Substitutions in a nanobody against a DUF4168 domain-containing protein

The starting design is a 119-residue nanobody that sits against a mostly helical surface of its target, a DUF4168 domain-containing protein from Hymenobacteraceae. All structures and outcomes here are computed predictions, and none has been verified by measurement.

Target sequence, possibly one domain of the protein: MKTILFSTCLFLALAFSASAQEAPKNDAVEKTSVSISRRMVQEMGLNEVDFIQVRNLNQERLQKAAQASRTYDNDPSSLETALREIDEEFETKLFRILSNRQLEAYAEFKLKPEGNFLSLVQQVSPKSKKKR

Starting design: EVQLVESGGGLVQAGGSLRLSCAASGFTFSDAIMYWYRQAPGKQRVVVASIIEDDFTLYSNSVKGRFTISRDNAKNTVYLQMNSLKPEDTAVYYCARENGYGVNNVLHWGQGTQVTVSS

Backbone model:
């Protein structure tokens, strides 16, 4: 027996200023993340809280995908492995948010070109097509 | 550097209306997702409205049909029109934005504006 009750009750949030290094800004990642997250609201009936969470998850997976594309530019096998792991991590987190009905809608949506992860990766890759 | 300044709060009777404004600076406003949150006494801060781009809006069920979020990109301002106000709407209302980076995006917050709805 060694548990100290005093050390476990800290309800007052202290604002800590942490200088955390963020991933480089990427306008393609931000735009693609917003676009896919809006579409997921429509396809799966997400509410306003779900949108915030899904937007963050899409930002994460697309930032990681853009970084992986740069890192493995000349190594397609390593890129394929990295992208699979990124999408699996995304889906693990997403499935904790979605109801069973929403999971069914997601499974159908990802079969479409606009819901396909590899298609989204092309939009954020350094060599993705830029028409303007 | 980022500034969000809320205004338009006050005391209003149930059934009344208020319009909140949030003046924004220090970032590219037209690209930002803007939110209104509220914090009732003794409660956690919760999102009540979101505007994504110019035309995509989401609302909590508690305010849907009564509140309207809108934005004016020329004035770098987001609005919350609050109609049919109820005592349950009494809260500090906060304007917020995402900074657009990472999984744990830090929301920038205004100082808040008090809305009090008397019965």
């Amino acid at each position: 027996m060694k548990t100290i009750l005093f050390s476990t009750c800290l309800f007052l949030a202290l604002a800590f200023s942490a200088s955390a290094q963020e991933a480089p800004k990427n306008d393609a990642v931000e735009k693609t993340s917003v676009s896919i997250s809006r579409r997921m609201v429509q396809e799966m009936g997400l509410n306003e809280v779900d949108f915030i969470q899904v937007r963050n998850l899409n930002q994460e997976r697309l930032q990681k995908a853009a970084q992986a594309s740069r890192t493995y530019d000349n190594d397609p096998s390593s890129l394929e492995t990295a992208l699979r792991e990124i999408d699996e991590e995304f889906e693990t987190k997403l499935f904790r948010i979605l109801s069973n009905r929403q999971l069914e809608a997601y499974a159908e949506f990802k079969l479409k070109p606009e819901g396909n992860f590899l298609s989204l990766v092309q939009q954020v890759s350094p060599k993705s097509k830029k028409k303007r | 550097e980022v500034q969000l300044v809320e205004s338009g709060g006050g005391l209003v009777q149930a059934g009344g209306s208020l319009r909140l404004s949030c003046a924004a600076s220090g970032f590219t406003f037209s690209d930002a997702i803007m939110y209104w949150y509220r914090q009732a006494p003794g409660k956690q801060r919760v999102v009540v409205a979101s505007i994504i781009e110019d035309d995509f809006t989401l609302y909590s069920n508690s305010v849907k049909g009564r509140f309207t979020i809108s934005r004016d990109n020329a004035k770098n301002t987001v609005y919350l029109q609050m109609n049919s106000l109820k005592p349950e709407d009494t809260a500090v209302y906060y304007c917020a934005r995402e900074n657009g980076y990472g999984v744990n995006n830090v929301l920038h917050w205004g100082q808040g504006t008090q809305v009090t709805v008397s019965s």

Numbering is sequential along each chain and follows no antibody scheme. In the binder's CDR2, Glu53 and Asp55 form salt bridges with target Arg38, and Phe56 lies against target Arg38, Val41 and Gln42. Binder Ile33, Ile52 and Leu58 gather around target Phe51, while binder Tyr35 and Val47 meet the target's own Ile52. From CDR3, Glu98 pairs with target Arg55, Tyr101 rests on target Lys25, and Asn105 and the Gly100 backbone hydrogen-bond to target Asn56 and Gln59, respectively.

Each variant is made from the best design so far, called the parent, and compared with it.

1. Q: How does the Y101T variant compare with the parent in affinity for the target? A: It is predicted to outperform the parent. In CDR3, Tyr101 lies against target Lys25, whereas Thr101 meets target Ala23. A compact polar side chain may fit this stretch more easily than a bulky ring. Y101T is carried forward.

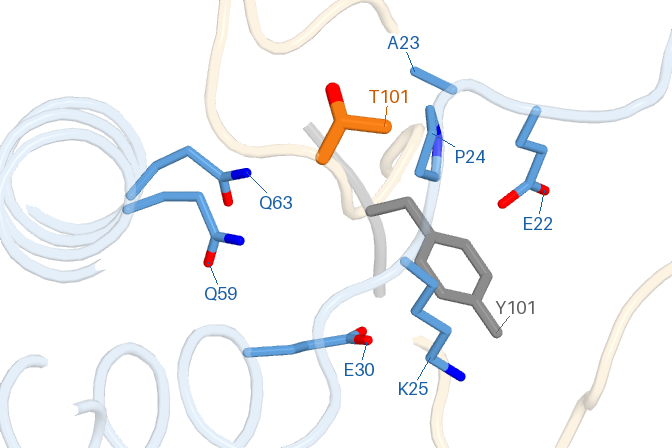
Y101T is shown near target Ala23, Pro24 and Lys25, with the old side chain gray, the new one orange and target residues blue. Each close-up shows one of several predicted models, with close polar atoms joined by dashes; only those that persist from model to model count as bonds in the text.

2. Q: How would binding shift if the binder took on G102N? A: It is not expected to shift much. Glycine and asparagine at this CDR3 position both only graze target Gln59, so the added amide seems to find no useful partner. Binder Ile33 loses contact with target Arg55 at little apparent cost. The parent stays.

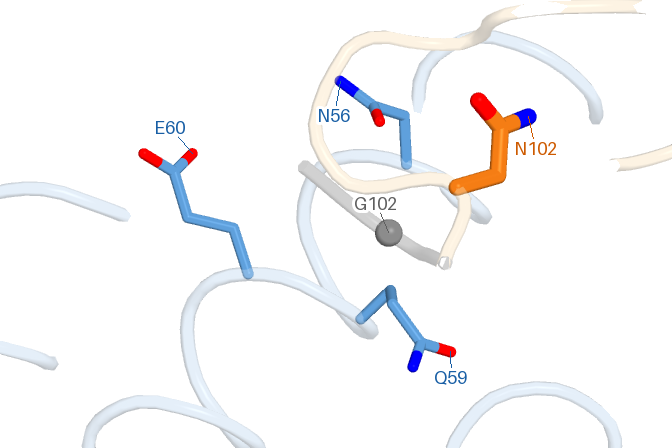
G102N is shown with target Asn56, Gln59 and Glu60.

3. Q: Would the binder bind better or worse after I33M? A: Far worse, the model predicts. In the parent, Ile33 of CDR1 nestles against target Phe51 and Arg55, but the methionine variant cannot be placed reliably on the target. A branched side chain may fill this space better than a longer, flexible one. Ile33 is retained.

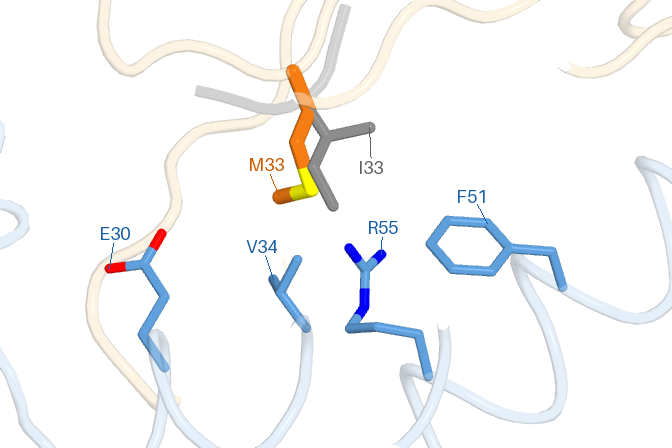
I33M is shown with target Glu30, Val34, Phe51 and Arg55.

4. Q: What does E98A do to the binder's affinity? A: It sharply lowers the predicted affinity. Glu98 in CDR3 lies along target Arg55 and forms a salt bridge with it. Alanine has neither the reach nor the charge for this. It keeps no stable target contact, and the binder sits differently. Glu98 stays.

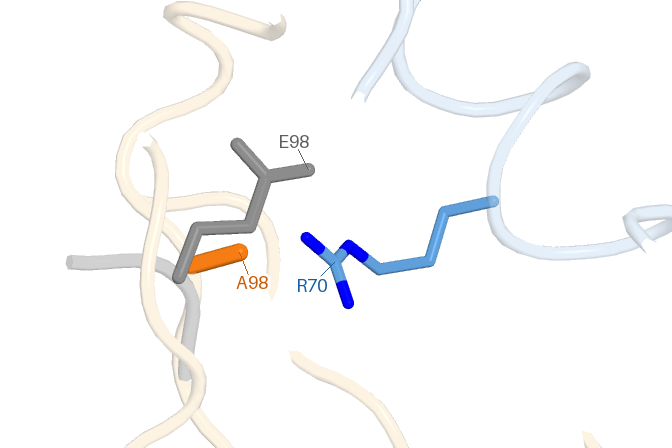
E98A is shown with the binders superimposed, beside target Arg70.

5. Q: How does the F56I variant measure up to the parent? A: Its computed binding falls far short. The Phe56 ring covers target Arg38, Val41 and Gln42, whereas isoleucine finds no lasting contact. The binder shifts, separating its Glu53 from target Val34 and breaking the salt bridge between its Asp55 and target Arg38. In this parent the ring appears to steady CDR2, and it is kept.

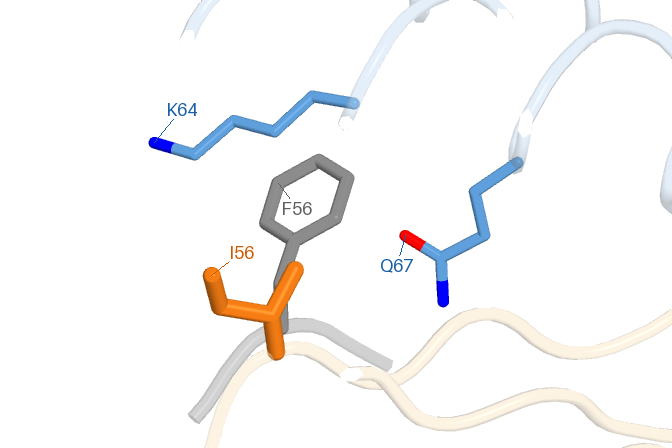
F56I is shown with the binders superimposed, beside target Lys64 and Gln67.

6. Q: How would binding change with R97Q? A: It is predicted to weaken greatly. In the parent, Arg97 of CDR3 forms a salt bridge with target Glu22, while neutral glutamine has no consistent partner. The binder moves, and its Ile33 and Glu98 no longer pack against target Arg55, nor its Glu53 against target Val34. The charge pair may help hold the binder in position. Arg97 remains.

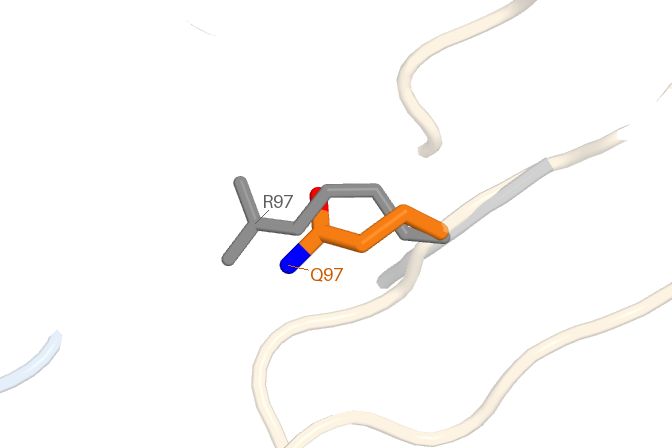
R97Q is shown with the binders superimposed and no target residue near enough to draw.

7. Q: Would binding be better or worse after I52D? A: Neither, as predicted binding is similar. Binder Ile52 in CDR2 touches target Arg38 and Phe51, but the aspartate variant docks differently, with Asp52 just brushing target Lys64 and Gln67. These contacts do not explain the tie, which is no evidence that a charge suits the original site. The parent is unchanged.

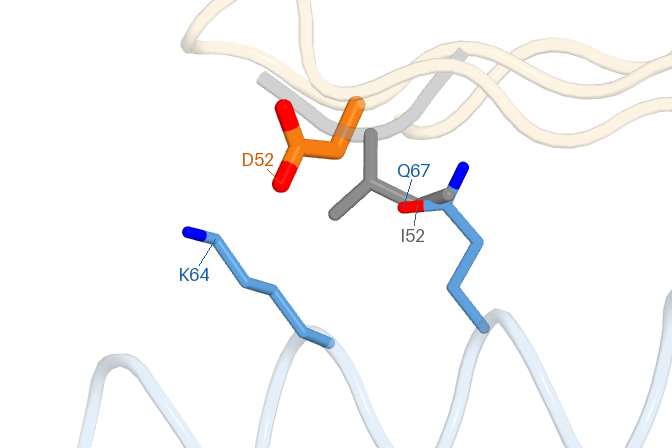
I52D is shown with the binders superimposed, beside target Lys64 and Gln67.

8. Q: What does Y59N do to affinity? A: It lowers it in the model. Tyrosine and asparagine at this CDR2 position both make only marginal contact with target Glu48, so the interface offers no clear reason. Perhaps the ring supports the binder's own structure. Tyr59 is kept.

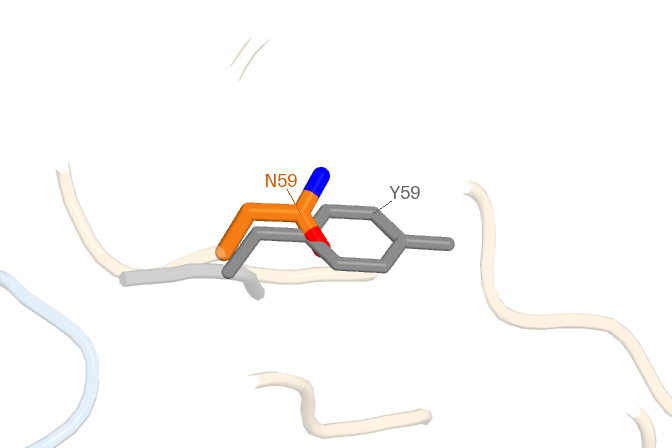
Y59N is shown with no target residue near enough to draw.

9. Q: How does the N105L variant compare with the parent in affinity? A: It is predicted to come out ahead. Asn105 in CDR3 touches and hydrogen-bonds to target Asn56. Leucine gives up that bond but spreads across target Arg55, Asn56 and Gln59. Binder Val103 also gains contact with target Gln63, although binder Ile33 leaves target Arg55. Polar side chains have carbon stems, and covering these probably outweighs the lost bond. N105L joins Y101T in the parent.

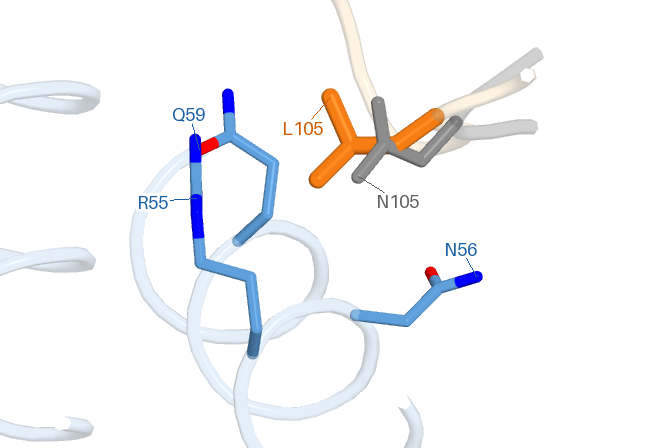
N105L is shown with target Arg55, Asn56 and Gln59.

10. Q: How would binding shift if the binder took on E98Y? A: It is expected to weaken severely. Binder Glu98 sits near the like charge of target Glu30 but still pairs with target Arg55. Tyrosine removes the charge and adds bulk, and no dependable binding arrangement emerges. The salt bridge seems worth more than any relief from repulsion. The substitution is dropped.

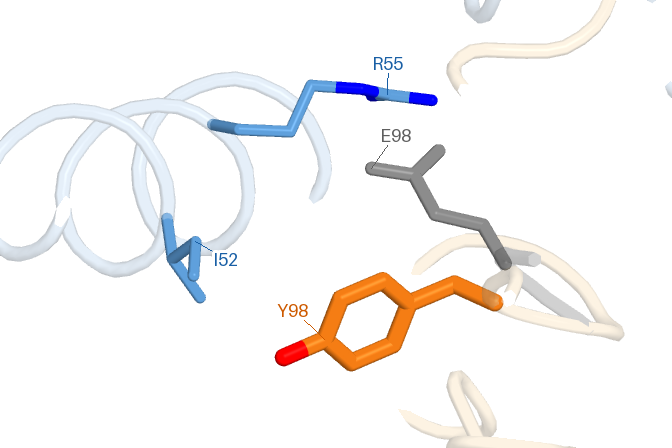
E98Y is shown with the binders superimposed, beside target Ile52 and Arg55.

11. Q: Would the binder bind better or worse after D55Y? A: Much worse, by prediction. Asp55 in CDR2 only skims target Arg38 in this parent. With tyrosine the binder docks another way, and the ring lightly meets target Glu60 and Lys64. So faint an original contact hardly explains the loss, though a small acidic residue may suit the surroundings of target Arg38. Asp55 stays.

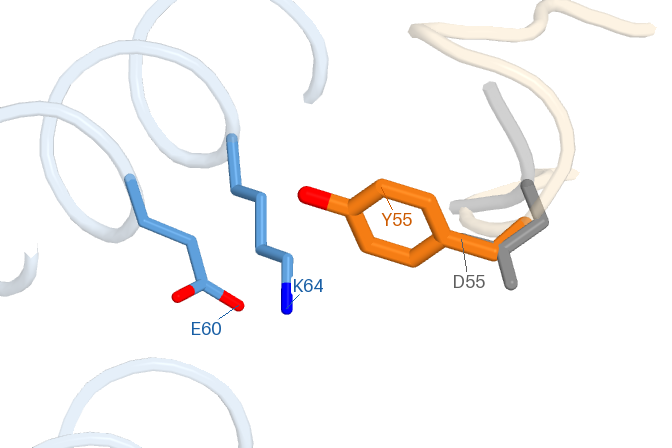
D55Y is shown with the binders superimposed, beside target Glu60 and Lys64.

12. Q: What does V103Q do to affinity? A: Nothing meaningful, as modelled affinity holds steady. Val103 in CDR3 rests on target Glu60 and Gln63, and the longer glutamine also reaches target Lys64. The cost of ordering a flexible side chain may cancel that gain. The parent keeps valine.

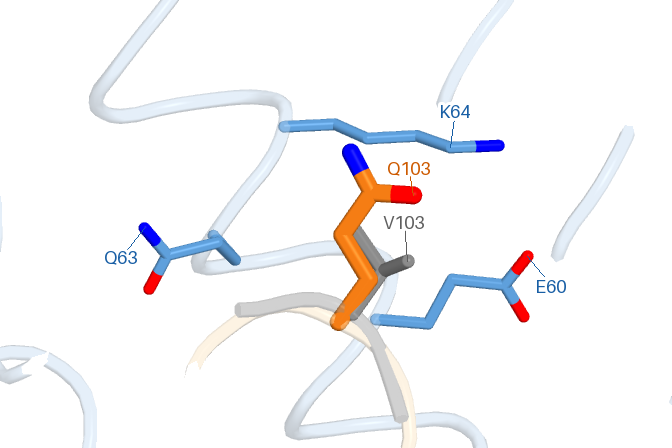
V103Q is shown with target Glu60, Gln63 and Lys64.

13. Q: How does the E98Q variant fare against the parent? A: It falls far behind in predicted affinity. Glutamine has nearly the shape of glutamate but no charge. The salt bridge to target Arg55 disappears, and the repositioned binder instead hydrogen-bonds through Gln98 to target Ser119. Together with the alanine and tyrosine variants, this points to a need for the negative charge. Glu98 is retained.

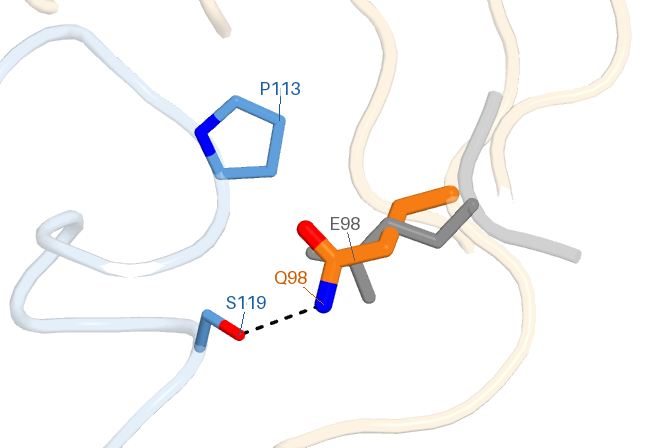
E98Q is shown with the binders superimposed, beside target Pro113 and Ser119.

14. Q: How would binding shift if the present parent took on F56I? A: It is predicted to stay about the same. Isoleucine keeps the ring's contacts with target Arg38 and Gln42 but loses target Val41. Binder Ala32, Ile33 and Tyr35 gain contacts with target Val34, Arg55 and Phe51, respectively. This variant differs from variant 5 only by N105L, so Leu105 may anchor the binder enough to tolerate losing the ring. Phe56 remains.

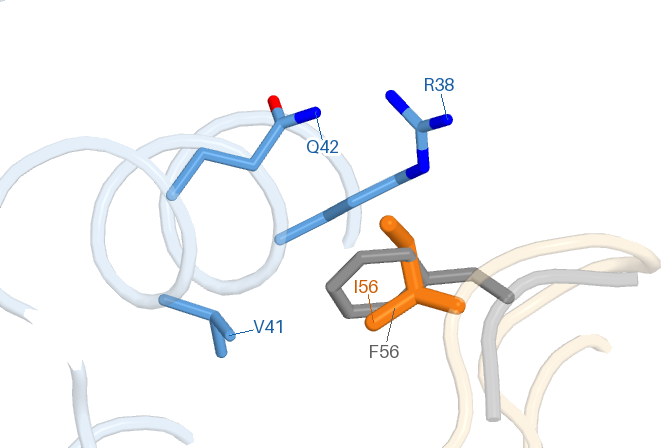
F56I is shown with target Arg38, Val41 and Gln42.

15. Q: Would binding be better or worse after Y59R? A: Worse, according to the model. Arginine, like tyrosine, scarcely reaches target Glu48, and no salt bridge appears despite the opposite charges. The contacts again leave the loss unexplained, but both replacements fit a structural role for binder Tyr59. The parent stands.

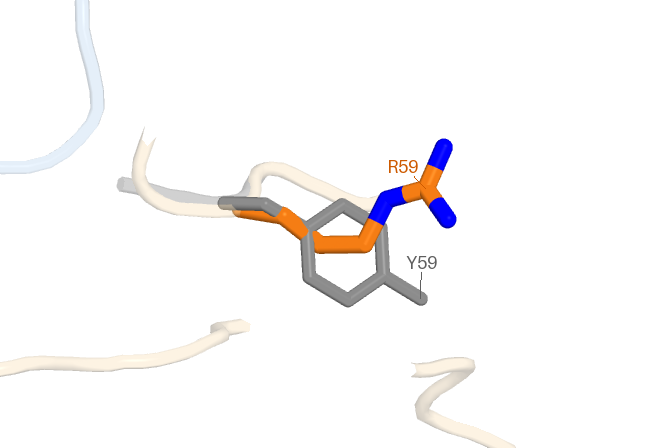
Y59R is shown with no target residue near enough to draw.

The best design overall is Y101T/N105L. It is predicted to bind far better than the starting design, and its interface is modelled with confidence.

Final design: EVQLVESGGGLVQAGGSLRLSCAASGFTFSDAIMYWYRQAPGKQRVVVASIIEDDFTLYSNSVKGRFTISRDNAKNTVYLQMNSLKPEDTAVYYCARENGTGVNLVLHWGQGTQVTVSS

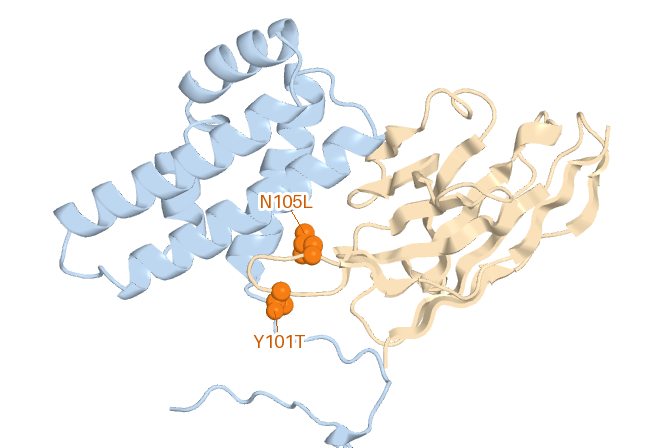
The final complex is shown with the target pale blue, the binder pale orange and the Y101T/N105L side chains as orange spheres.

Against this target, the predictions favor a binder that combines charge pairing with close nonpolar packing. The clearest requirement is a negative charge at binder position 98, facing target Arg55. They also favor keeping binder Arg97, along with the acidic Glu53 and Asp55 near target Arg38, although Glu53 is never varied.

For packing, the models place binder Ile33, Ile52 and Leu58 around target Phe51, and prefer isoleucine to methionine at 33. They favor leucine at binder position 105, across target Arg55, Asn56 and Gln59, and a compact threonine at 101, which rests on target Lys25 in the final complex. Phenylalanine is the safer choice at binder position 56, since isoleucine matches it only alongside Leu105. Binder positions 102 and 103 accept the amides tried without benefit. The changes to avoid in the binder are neutralizing Glu98 or Arg97, putting a bulky ring at 55, and replacing Tyr59 with asparagine or arginine.